# Fitting a minibinder to a PABC domain

How can a small protein cover a greasy patch that is ringed by charges of both signs? That is the problem posed by this helical site on the PABC domain of polyadenylate-binding protein 5 from Arabidopsis thaliana. Methionine, leucine and valine lie beside acidic and basic side chains, which need either water or a polar partner.

Target sequence: TISKLASDLALASPDKHPRMLGDHLYPLVEQQEPANAAKVTGMLLEMDQAEILHLLESPEALKAKVSEALDVLRRSAD

Starting minibinder, 74 residues: PSRAELRFLLRAAEKEFEWIQGQDPKSKEKLLEELEDRVEEIIEKAREVGDPGLEEKARRLLRRVRAAQEEVRR

Predicted structure:
């Protein structure tokens, strides 16, 4: 659960946080964007932990944020 | 892309790398190859915008990615 993830993050060293958060984000991002899932996951991991946890609990927020990340990738592809 | 956008993309690539390090060896090998390509693009673009500090940071990440690729190989 997200509640358990938040507890686990509080106990873990901060250098483990990208792995822990990414493991929860990646499969959800992959459902929306299979070809770009790793890139977008890395971009989402730049957000504050509280915001990431919100995304994990809100499919609409996650969908919107993934769409924002894809826009950044399109702009940078030139 | 702007220097600010490239700095963001490099930070994102660094976070992606940290996440990749915890994946199973088969997934890790594929993900590292894809990440390597993206970091190489960041290096090229940093050269184009004339940001040697950003280029140096990206080259350091590339070395870490390649070292991880070697570790995954048998």

The binder meets the target mainly through its first helix. Each step applies one or more substitutions to the best design so far. Every structure here is predicted, and every binding outcome is inferred from those predictions rather than measured. Target residues are always called that, and all others belong to the binder.

## Step 1: F8K

What happens when lysine replaces phenylalanine in helix 1? The variant is predicted to bind much more weakly and is discarded.

The F8 ring rests against target M43, E46 and V72, whereas K8 only grazes target E46. K15 also loses its salt bridge to target E46 and its hydrogen bond to the backbone of target L45. A positive charge near an acid seems a poor exchange for covering the nonpolar patch.

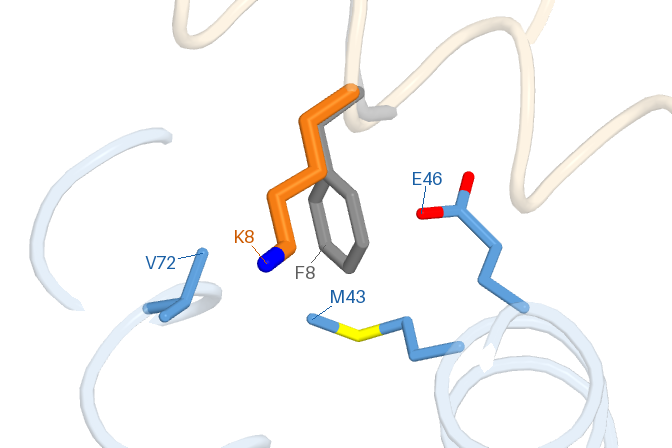
F8K, with the old side chain in gray, the new one in orange, and target M43, E46 and V72 in blue. Only one of the repeated predictions is pictured each time, with dashes for its possible hydrogen bonds; the discussion ignores those that don't recur across predictions.

## Step 2: E18A

Does it matter if a glutamate further along helix 1 shrinks to alanine? The calculation favors it, and E18A is carried forward.

Both side chains lie against target P18, and K15 now also packs against target E46. A methyl group is a reasonable neighbor for a proline ring, though such similar contacts do not fully explain the gain.

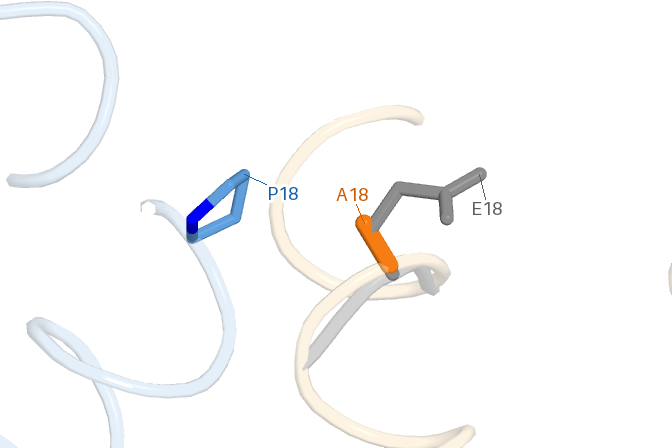
E18A beside target P18.

## Step 3: P1L

How does leucine fare in place of the N-terminal proline? It is predicted to be harmful, so P1 stays.

Leucine touches target S76 just as proline does, but F8 loses contact with target V72. Replacing the rigid ring may subtly shift how the start of helix 1 sits.

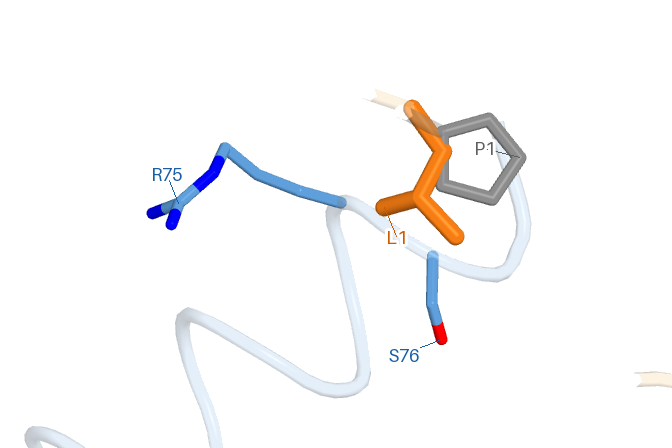
P1L with target R75 and S76.

## Step 4: P1N+A12T

What if asparagine opens the chain and threonine enters the middle of helix 1? The pair is strongly disfavored by the calculation and is dropped.

N1 gives up the contact with target S76. Where A12 touches only target M43, T12 also meets target G42 and E46, while F8 leaves target M43 and V72 and R11 stops packing against target E46. The branched threonine may wedge the helix away, although either substitution could contribute.

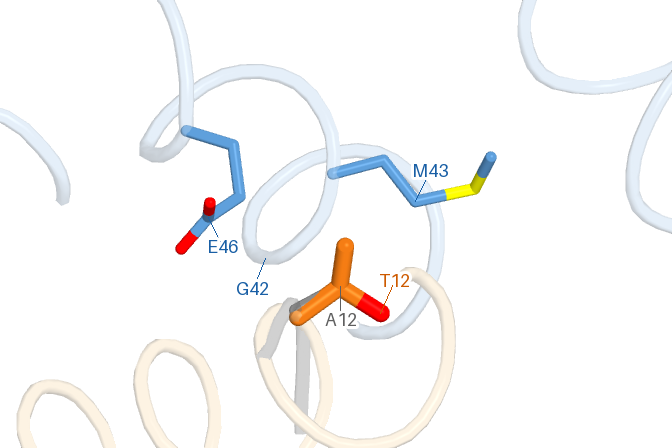
A12T with target G42, M43 and E46.

## Step 5: A12L

And leucine alone at position 12? Binding is predicted to be far weaker, and alanine is retained.

A12 sits directly against target M43. With leucine, the model finds no reliable placement, so new contacts cannot be read. Leucine ordinarily suits methionine, which suggests that the trouble is lack of room, as it may be for threonine.

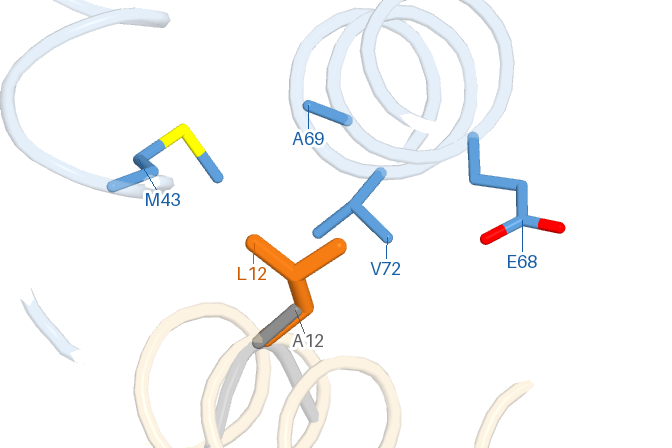
A12L, with the old binder superposed on the new pose, near target M43, E68, A69 and V72.

## Step 6: E16M+A18Y+K45H

What comes of methionine and tyrosine in helix 1, together with histidine in helix 2? This design is predicted to bind much more weakly and is set aside.

M16 keeps target A38 and adds target K39. Y18 stays on target P18 and hydrogen-bonds to the backbone of target D15. H45 bonds to the backbone of target S76, where K45 merely brushed target D78. Yet F8, R11 and W19 lose packing against target V72, E46 and A38, respectively. The new contacts may come at the expense of the central fit, but no single substitution can be blamed.

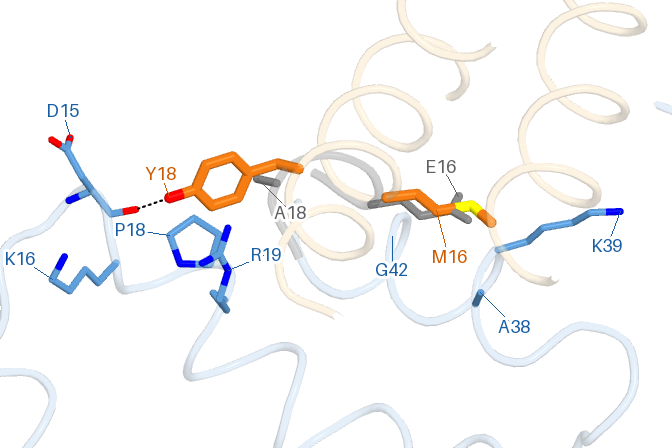
E16M and A18Y with target residues including D15, P18, A38 and K39.

## Step 7: E14G+K30R+E33S

How does the design respond to glycine in helix 1, plus arginine and serine in helix 2? It is predicted to bind more tightly, and all three substitutions join the best design so far.

None of the original residues holds a steady target contact. Among the new ones, only R30 even skims the target, at its Y26, while K15 gains packing against target P18. Removing two negative charges might ease the approach to the target's acids, but the contacts leave the cause unclear.

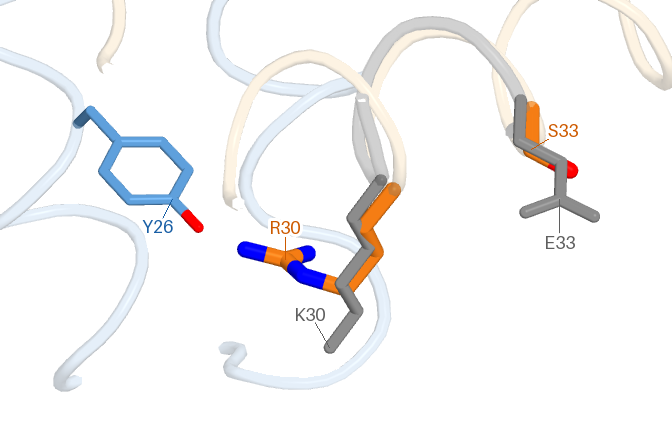
K30R and E33S with target Y26.

## Step 8: K15W+W19L

What if helix 1 carries its tryptophan one turn earlier, leaving leucine behind? The exchange is predicted to be very harmful and is not kept.

W15 covers much the same surface as K15 and hydrogen-bonds to target E46, but lacks the salt bridge and the bond to the backbone of target L45. L19 reaches target Y26 and T41, whereas W19 spans target G22, D23, Y26 and A38. The hydrogen bonds from W19 and Q23 to target D23 both vanish. Nonpolar bulk apparently cannot replace this polar network, though the two effects are not separated.

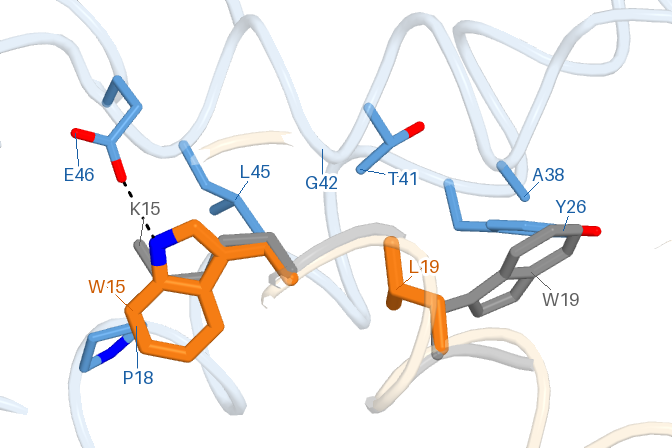
K15W and W19L, with the old binder superposed on the new pose, among target residues including P18, Y26, T41, L45 and E46.

## Step 9: A18S+G22E+K45N

Where do serine and glutamate late in helix 1, with asparagine in helix 2, take the design? The calculation strongly disfavors them, and none is adopted.

Beforehand, A18 lies on target P18, G22 grazes target R19, and K45 hydrogen-bonds to the backbone of target S76. Afterward, the pose is too uncertain to interpret. Crowding at position 22 or the shorter reach of N45 are only possibilities.

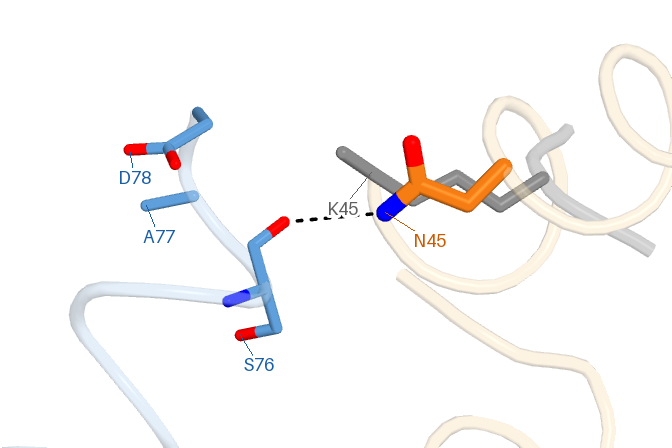
K45N near target S76, A77 and D78.

## Step 10: I20A+R38D

What follows from trimming an isoleucine in helix 1 and reversing a charge in helix 2? Tighter binding is predicted, making this the best design so far.

R38 places a positive charge beside the positive target K39. D38 keeps the packing and forms a salt bridge instead, and K15 gains contact with target G42. Position 20 has no steady target contact in either form. Turning repulsion into attraction is the likeliest explanation, although R38D is not tested alone.

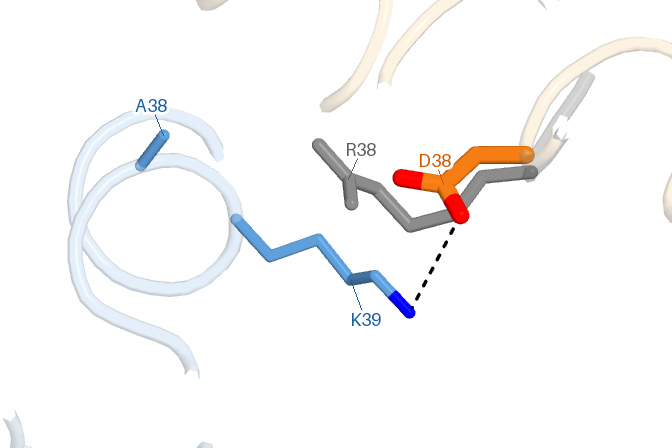
R38D with target A38 and K39.

## Step 11: E34Q+I42L

Do two conservative substitutions in helix 2 make a difference? They are predicted to be harmless but bring no clear gain, so neither is kept.

E34 has no lasting target contact, and Q34 scarcely reaches target A35. Position 42 stays off the interface. L9 picks up target M43, with no evident benefit.

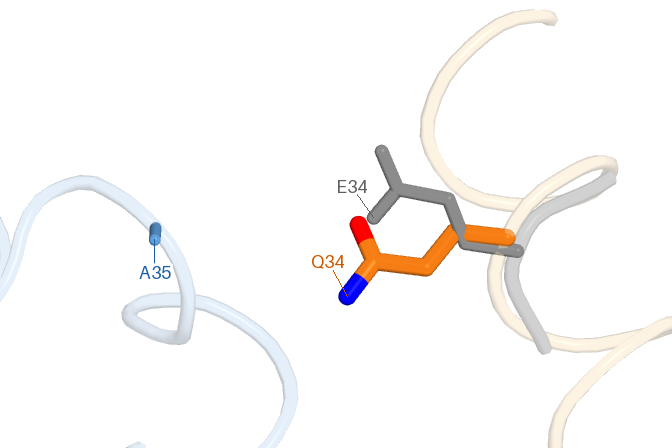
E34Q beside target A35.

## Step 12: P1S+Q23R+K45S

What about serines at the N-terminus and in helix 2, with arginine in the loop after helix 1? Predicted binding is about the same, and the best design so far stands.

S1 keeps contact with target S76 and hydrogen-bonds to its backbone, while S45 loses the bond K45 made there. R23 turns a hydrogen bond with target D23 into a salt bridge, but W19 no longer packs on that aspartate. Gains and losses may cancel.

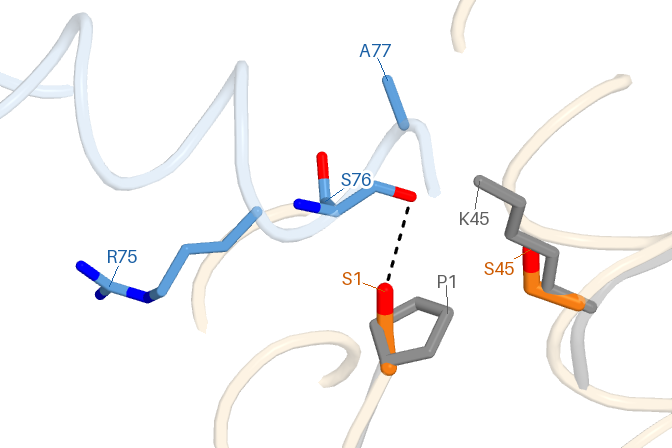
P1S and K45S with target R75, S76 and A77.

## Step 13: E5I

How does a nonpolar residue do in place of an acid early in helix 1? The calculation neither favors nor disfavors it, and E5 remains.

The salt bridge to target R75 gives way to packing against target R75 and S76, and L9 meets target M43. Arginine has a hydrocarbon stem as well as a charged tip, which may let it accept either partner.

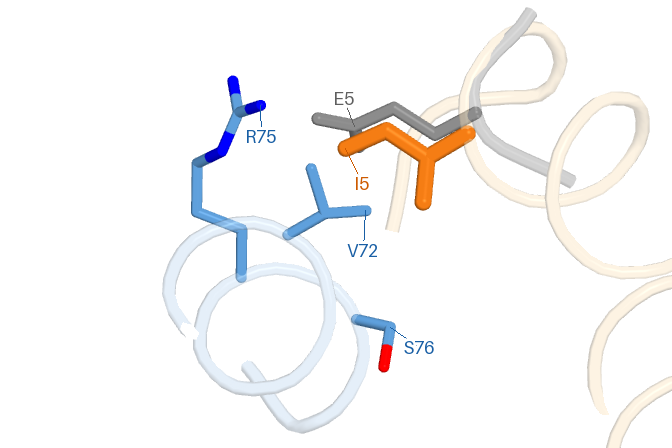
E5I with target V72, R75 and S76.

## Step 14: A18E+K57E

What if glutamate returns to position 18 and another appears in helix 3? The variant is predicted to bind slightly more weakly and is passed over.

E18 touches target P18 as alanine does, and position 57 has no steady target partner before or after. K15 loses packing against target G42 and E46. That loosening, or the added negative charge, could account for the small cost.

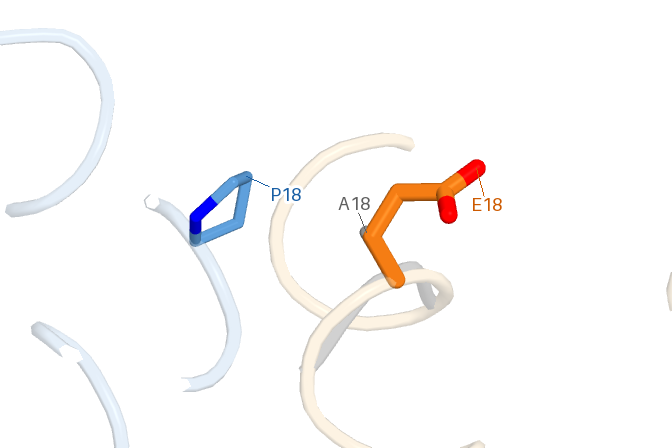
A18E beside target P18.

## Step 15: E16Y+W19Y+Q23Y

How do three tyrosines fare along helix 1 and the following loop? Together they are predicted to be very harmful, and they are discarded.

In the best design so far, E16 rests on target A38, W19 spans target R19, G22, D23, Y26 and A38, and both W19 and Q23 hydrogen-bond to target D23. The variant yields no trustworthy pose. Losing tryptophan is a plausible cause, as in step 8, but the other two rings could also interfere.

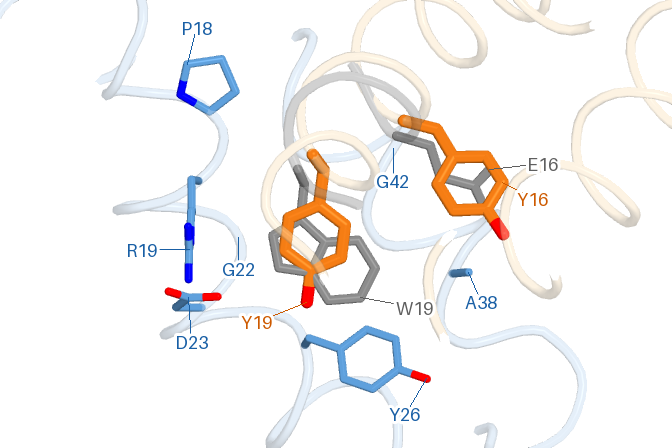
E16Y and W19Y with target residues including R19, G22, D23, Y26 and A38.

## Step 16: A18E

What does glutamate at position 18 do by itself? It is predicted to be harmless here, though without a gain A18 stays.

Either residue lies against target P18. The advantage of alanine in step 2 therefore seems to depend on the surrounding sequence, and the slight loss in step 14 may involve K57E.

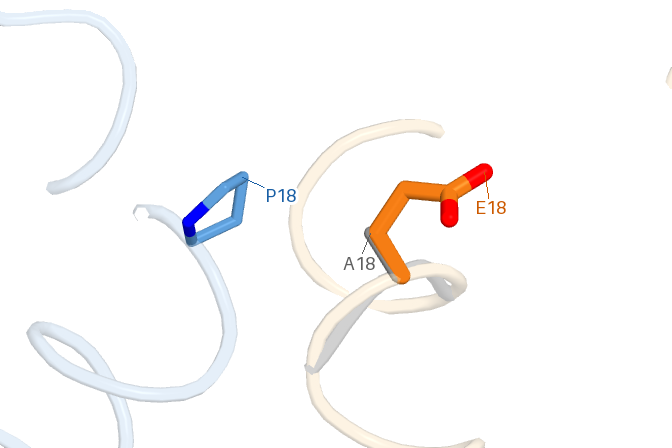
A18E next to target P18.

## Step 17: A18E+I42L+E71A

Does the answer change when that glutamate comes with leucine in helix 2 and alanine in helix 3? Predicted binding hardly moves, and the set is not carried forward.

E18 keeps target P18 and adds a backbone hydrogen bond with target R19. L9 gains target M43, while K15 loses packing against target E46. Positions 42 and 71 stay out of contact, and the small shifts appear to balance.

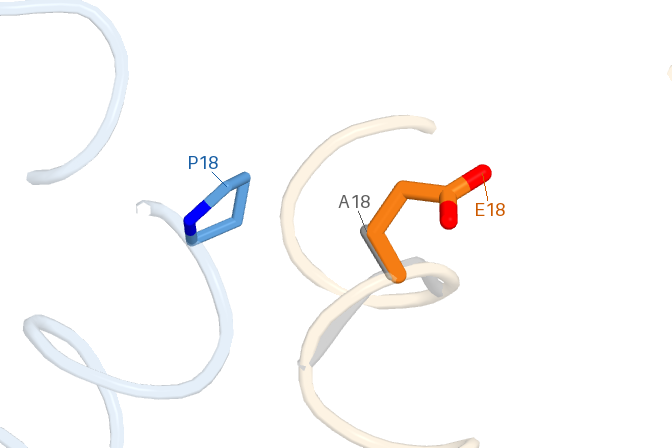
A18E with target P18.

## Step 18: R7K+A46I+E71A

What results from one substitution in each helix? The trio is predicted to bind about as tightly as the best design so far, which is retained.

None of these positions steadily touches the target, before or after. W19 loses packing against target D23 without apparent cost.

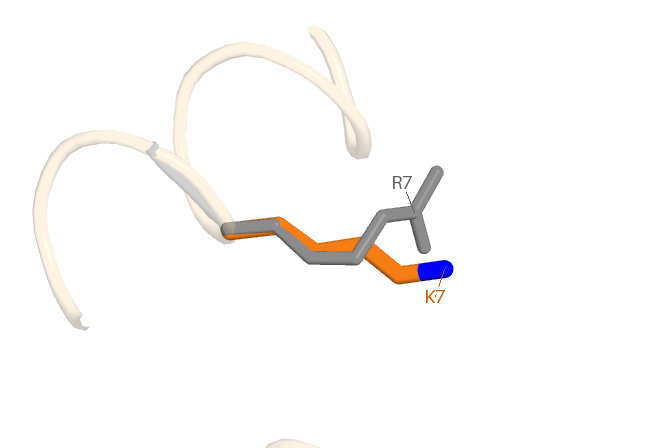
R7K, with no target residue near enough to be drawn.

## The resulting design

The best design overall comes from step 10 and carries E14G+E18A+I20A+K30R+E33S+R38D. It is predicted to bind much more tightly than the starting design, and its interface is modelled with confidence.

Final sequence: PSRAELRFLLRAAGKEFAWAQGQDPKSKERLLSELEDDVEEIIEKAREVGDPGLEEKARRLLRRVRAAQEEVRR

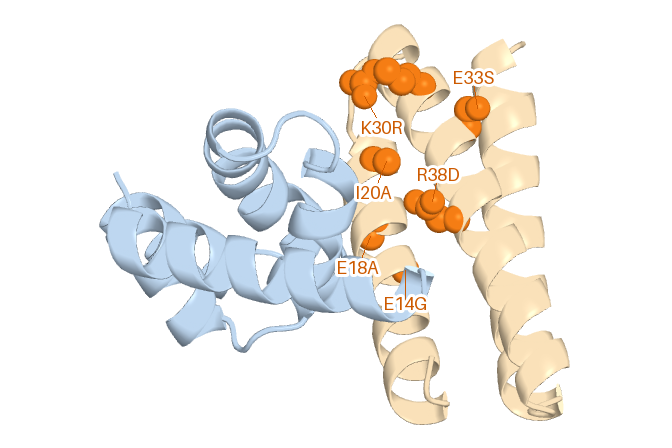
The final complex, with the target in pale blue, the binder in pale orange, and side chains that differ from the start as orange spheres.

## What this target wants from a binder

The predictions favor a helix presenting F8, A12, K15 and W19 on one face. Position 8 suits a large nonpolar ring over target M43 and V72, and position 12 a very small side chain against target M43. Lysine at 15 pairs with target E46, alongside R11, and bonds to the backbone of target L45. Tryptophan at 19 combines broad packing with a hydrogen bond to target D23. The evidence for positions 15 and 19 comes only from combined substitutions.

Around this core, the favored design puts an acid at 38 opposite target K39, E16 against target A38, and a hydrogen-bond donor at 23 near target D23, while P1 and K45 hold target S76. Position 5 accepts glutamate or isoleucine, and alanine at 18 does at least as well as glutamate.

The calculations argue against lysine at 8, bulk at 12, leucine at 1 and, less directly, replacing K15 or W19 or facing target K39 with a positive charge. They give little reason to add peripheral contacts when doing so loosens the central ones.